# Fitting a helical minibinder to an MmcB-related protein

How do you cover a surface that mixes greasy side chains, exposed backbone and charged groups? Burying the first usually pays, while burying the others costs energy unless they find polar partners. That is the problem at this patch of strands and loops on a DNA repair protein MmcB-related protein from Pseudomonadota. Nothing here is measured: all structures and outcomes are computed predictions.

Target sequence: MDVIIELAPSRPETTLAVTRGAARLLVDLGYAPLAEVTLPNGRRADLMALGPKGDVLIVEVKSGLEDFRVDRKWGDYAPFCDAFYFAVAPSFPDGILPEDPGLLVADGFGGAVVREAPLTPLAPARRKALTLAFGRLAAWRAAGVNAERLSL

Starting 83-residue binder: SRREAIRALLREIENAKNLREIREILRRFAASHPLDPEVTHDLLLMIKVVERFLKHHGGNGSRALRSLKRFIRNAIESLIREQ

Each step edits the parent sequence, meaning the best binder so far.

## Step 1: Lys48Met

Put simply, Lys48Met is predicted to make the binder stick less tightly. Both side chains lie against target Ser91 from helix 3, but the charge is gone, and binder Ser78 loses target Phe109. The local contacts offer no clear explanation. Lys48 stays.

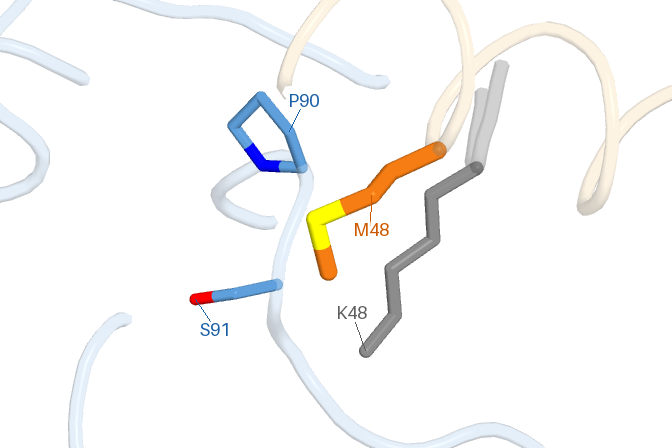
Lys48Met near target Pro90 and Ser91, with the old side chain gray, the new one orange and target residues blue. Dashes in these pictures mark polar contacts in a single prediction; only those that persist from model to model count as bonds in the text.

## Step 2: Asp42Trp/Ser67Asn

For Asp42Trp/Ser67Asn, the computed verdict is a gain. On helix 3, Asp42 hydrogen-bonds to target Ser10 and touches Arg11, whereas tryptophan finds no lasting partner. On helix 4, Asn67 preserves serine's hydrogen bond to the target's Val113 backbone. The benefit may be indirect, since binder Phe71 now reaches target Val105 and Ala106. Both edits carry forward.

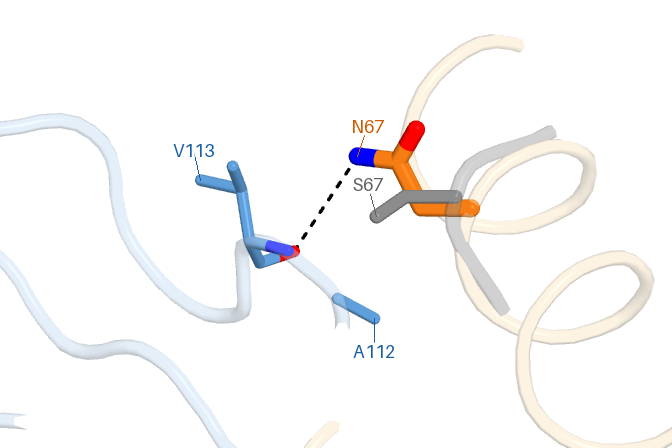
Ser67Asn beside target Ala112 and Val113.

## Step 3: His56Asp/Asn67Val

After His56Asp/Asn67Val, expect a large loss in affinity. No reliable bound arrangement emerges, and the pair is dropped. His56 on helix 3 normally touches target Val114 and hydrogen-bonds to Arg115. Aspartate has less reach, and valine's side chain cannot bond to the target backbone, so either could contribute.

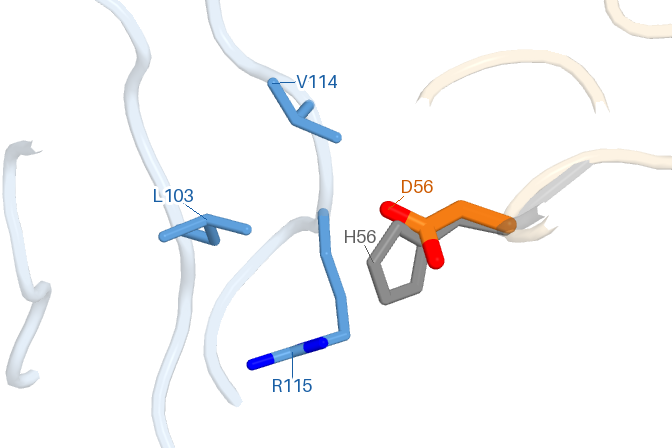
His56Asp laid onto the earlier pose, near target Val114 and Arg115.

## Step 4: Arg52Glu

Predicted binding by Arg52Glu trails the parent sequence by far. From helix 3, arginine bonds to the target's Phe92 backbone, pairs with Asp94 and touches Leu103 and Val114. Glutamate yields no convincing complex, plausibly because it brings negative charge toward target Asp94. The edit is discarded.

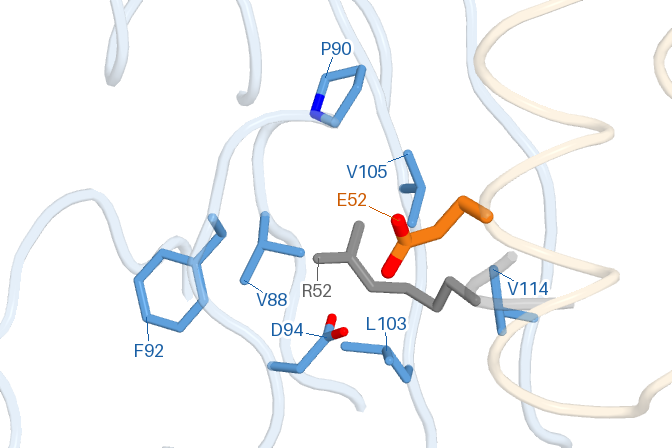
Arg52Glu among target Phe92, Asp94, Leu103 and Val114.

## Step 5: Lys48Phe/Val49Ile

Lys48Phe/Val49Ile severely compromises modelled affinity. In the parent sequence, these helix 3 neighbours cover target Ser91, Pro90 and Val105. The variant cannot be placed with confidence, perhaps because the added bulk crowds that surface. Neither edit is kept.

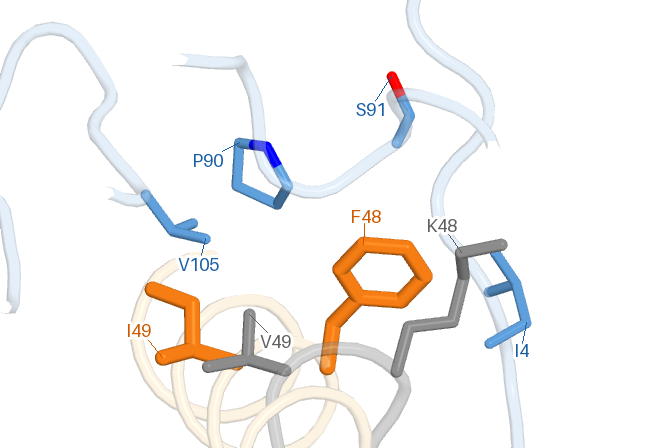
Lys48Phe/Val49Ile near target Pro90, Ser91 and Val105.

## Step 6: His56Glu/Phe71Tyr

His56Glu/Phe71Tyr comes out as stabilizing for predicted binding. Glu56 still lies against target Val114 and turns the hydrogen bond with Arg115 into a salt bridge. On helix 4, Tyr71 keeps a ring over target Gly110, Gly111 and Ala112 while adding a hydrogen bond to Asp107. Both look complementary, though their contributions cannot be separated, and both join the parent sequence.

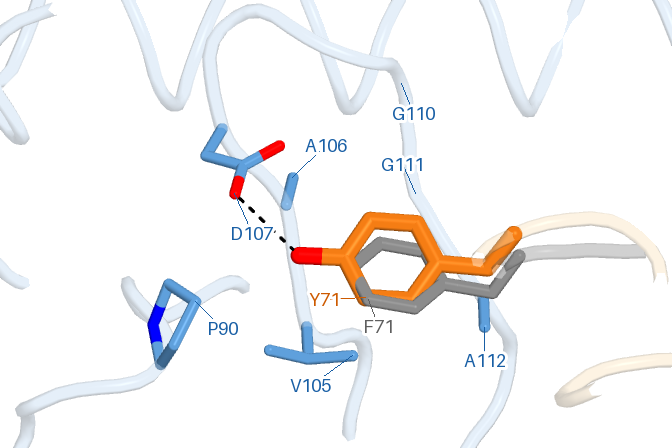
Phe71Tyr with target Asp107, Gly110, Gly111 and Ala112.

## Step 7: Asn67Asp/Leu79Tyr

In short, Asn67Asp/Leu79Tyr loosens the predicted grip. Asp67 loses the hydrogen bond to the target's Val113 backbone, possibly because a carboxylate cannot donate one. Near the end of helix 4, Tyr79 only grazes target Phe109, where leucine had no regular contact. The pair is set aside.

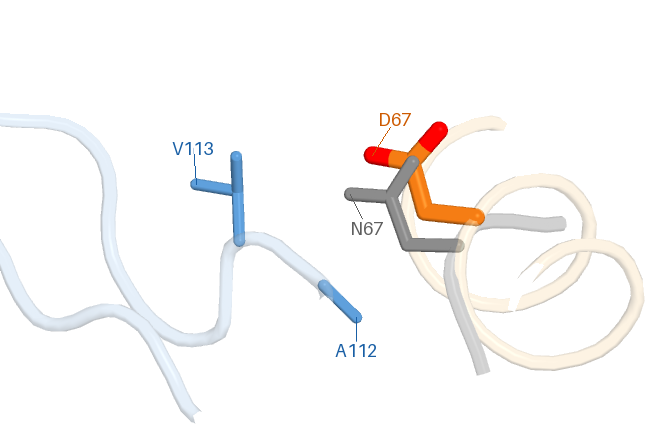
Asn67Asp beside target Ala112 and Val113.

## Step 8: Lys48Val/Arg63Gln

The computed verdict on Lys48Val/Arg63Gln is a loss. Valine settles against target Pro90, which lysine only brushed, while position 63 on helix 4 remains marginally in touch with target Glu116. The binder also shifts and sheds positive charge, so the cause is hard to assign. The parent sequence stands.

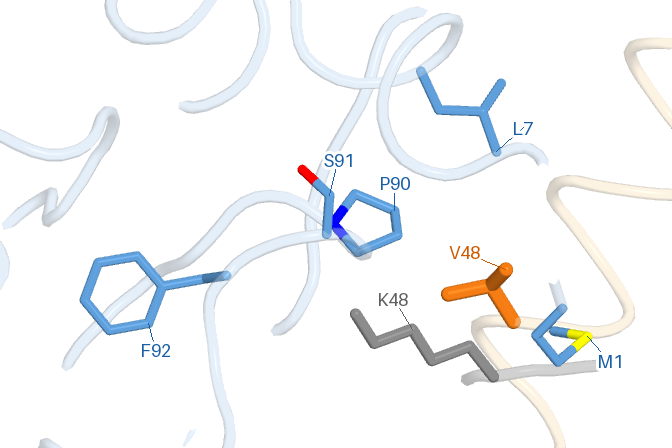
Lys48Val near target Pro90, Ser91 and Phe92.

## Step 9: Asn67Ser

After Asn67Ser, the binder is expected to gain affinity. Both residues hydrogen-bond to the target's Val113 backbone, and the bridge from binder Lys55 to target Asp94 disappears, so the contacts do not explain the gain. The smaller side chain may simply fit better. The restored serine carries forward.

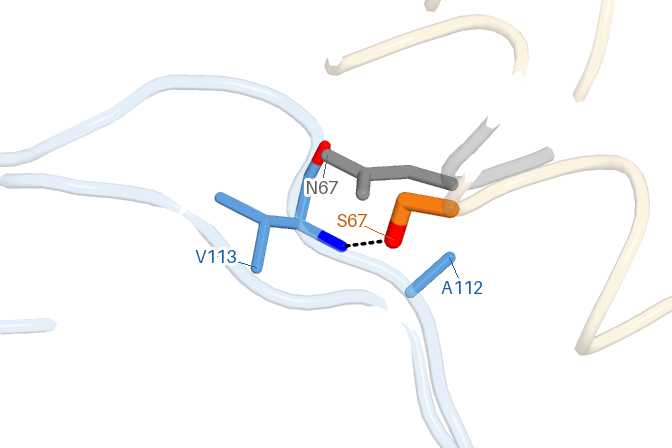
Asn67Ser beside target Ala112 and Val113.

## Step 10: Arg52Met/Lys55His

Modelled binding by Arg52Met/Lys55His falls short of the parent sequence. Methionine trades arginine's polar bonds to target Phe92 and Asp94 for nonpolar contact with Pro90 and Val105. A turn along helix 3, His55 loses lysine's faint contact with target Asp94, and the binder moves. Leaving that acid unpartnered may be the cost. Both edits are dropped.

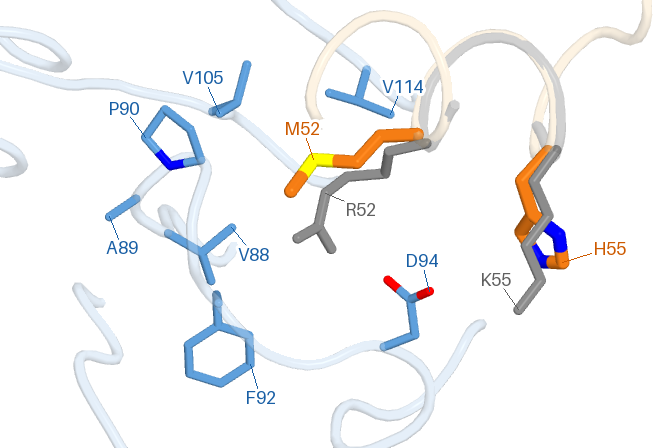
Arg52Met/Lys55His near target Pro90, Phe92, Asp94 and Val105.

## Step 11: Leu45Asp/Tyr71Asp

Leu45Asp/Tyr71Asp sharply reduces predicted affinity. Leu45 on helix 3 had covered target Leu7, Pro90 and Ser91, and Tyr71 the glycine-containing turn. Short acids remove that cover, and Asp71 could repel target Asp107. No dependable complex results, and the pair is rejected.

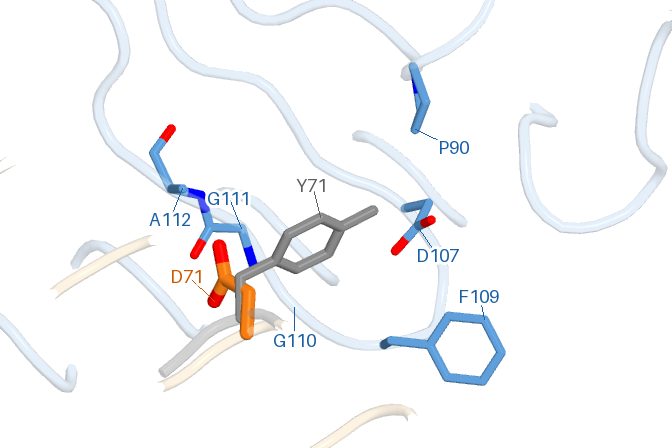
Tyr71Asp laid onto the earlier pose, near target Asp107, Gly110 and Gly111.

## Step 12: Glu56Asp

Glu56Asp is computed to destabilize binding. Aspartate retains the salt bridge to target Arg115 but no longer touches Val114. Since the charge is unchanged, glutamate's extra methylene probably matters by letting it reach both. Glu56 stays.

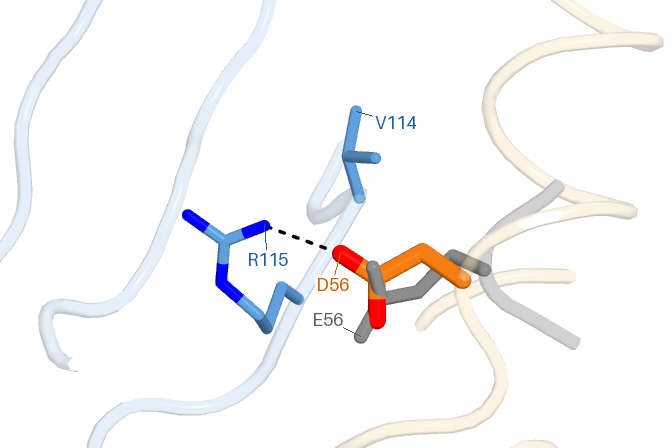
Glu56Asp with target Val114 and Arg115.

## Step 13: Ile6Leu/Arg52Met

Put simply, Ile6Leu/Arg52Met is predicted to make the binder stick more tightly. Position 6, on helix 1, has no persistent target contact either way. Met52 again exchanges polar bonds for target Pro90 and Val105, but this time binder Lys55 forms a salt bridge with target Asp94. That handover could explain the contrast with step 10, although Leu6 might also act through the binder's fold. Both edits are kept.

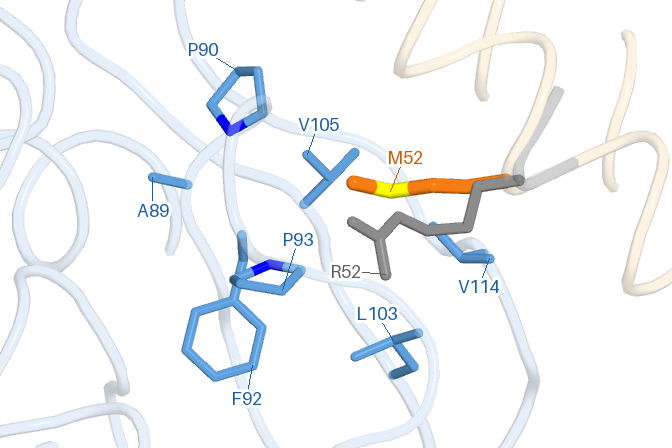
Arg52Met among target Pro90, Phe92, Val105 and Val114.

## Step 14: Ser67Tyr/Tyr71Asn

For Ser67Tyr/Tyr71Asn, the predicted verdict is a heavy loss. A large ring replaces the serine bonded to target Val113, while the ring covering target Phe109 through Ala112 disappears. Crowding and lost coverage are both plausible, but the variant's placement is too uncertain to tell. The parent sequence is unchanged.

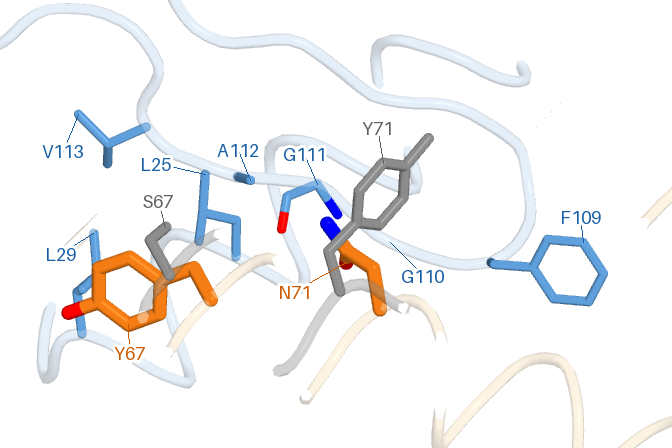
Ser67Tyr/Tyr71Asn near target Phe109 through Val113.

## Step 15: Ala75Asn/Ser78Phe

After Ala75Asn/Ser78Phe, expect much lower affinity. Both original helix 4 residues rest on target Phe109. Phe78 maintains that contact, but Asn75 merely skims target Asp107 and Phe109, and binder Leu79 loses the ring. Larger side chains may spoil a close fit here. Neither is retained.

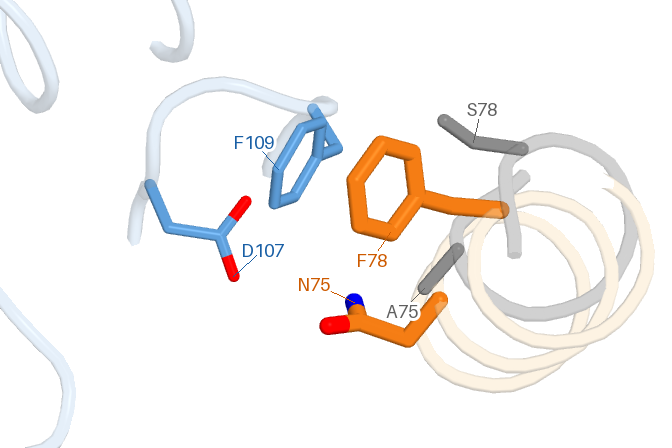
Ala75Asn/Ser78Phe with target Asp107 and Phe109.

## Step 16: Met52Asp/Arg63Tyr

Predicted binding by Met52Asp/Arg63Tyr lags far behind the parent sequence. Asp52 gives up target Pro90 and Val105 and sits near the like-charged Asp94, echoing step 4. Tyr63 touches target Val113 and Glu116 but forfeits arginine's salt bridge to the latter. New polar bonds from binder Lys48 apparently cannot compensate, and the pair is discarded.

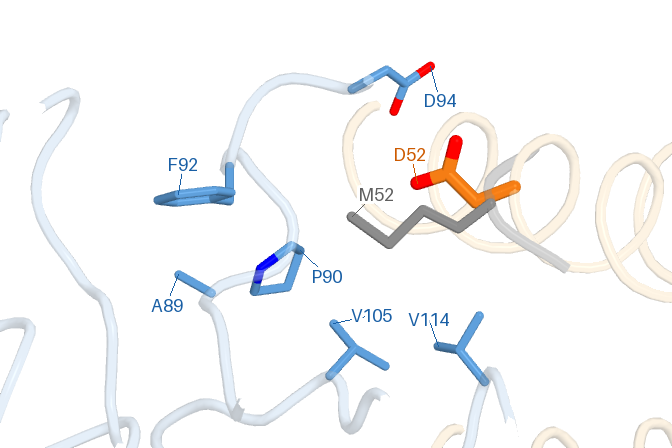
Met52Asp near target Pro90, Asp94 and Val105.

## The resulting binder

The best design comes from step 13 and carries Ile6Leu/Asp42Trp/Arg52Met/His56Glu/Phe71Tyr. It is predicted to bind far better than the start, with a confidently modelled interface.

Final sequence: SRREALRALLREIENAKNLREIREILRRFAASHPLDPEVTHWLLLMIKVVEMFLKEHGGNGSRALRSLKRYIRNAIESLIREQ

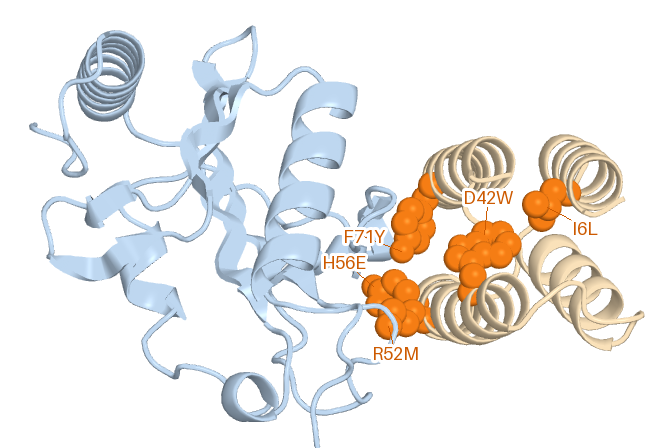
The final complex, with the target pale blue, the binder pale orange and side chains that differ from the start as orange spheres.

## What this target wants

The predictions favor a nonpolar face on helix 3, with Leu45, Met46, Val49 and Met52 gathered around target Pro90, and Phe53 on the target's Ala112 to Val114 strand. Complementary charges border it: binder Lys55, Glu56 and Arg63 meet target Asp94, Arg115 and Glu116, respectively. Methionine at 52 is favored only in the variant that also has Lys55 and Leu6.

They also favor hydrogen bonds to the target backbone from His57 and a small Ser67, and an aromatic ring at 71, where tyrosine can bond to target Asp107. Binder Trp42, Ala75, Ser78 and Leu79 surround target Phe109.

The clearest things to avoid are an acid at 52, shortening Glu56 and replacing Lys48 with methionine. Paired edits also argue, less directly, against losing the bond at 67, removing the ring at 71, or enlarging 75 and 78 together.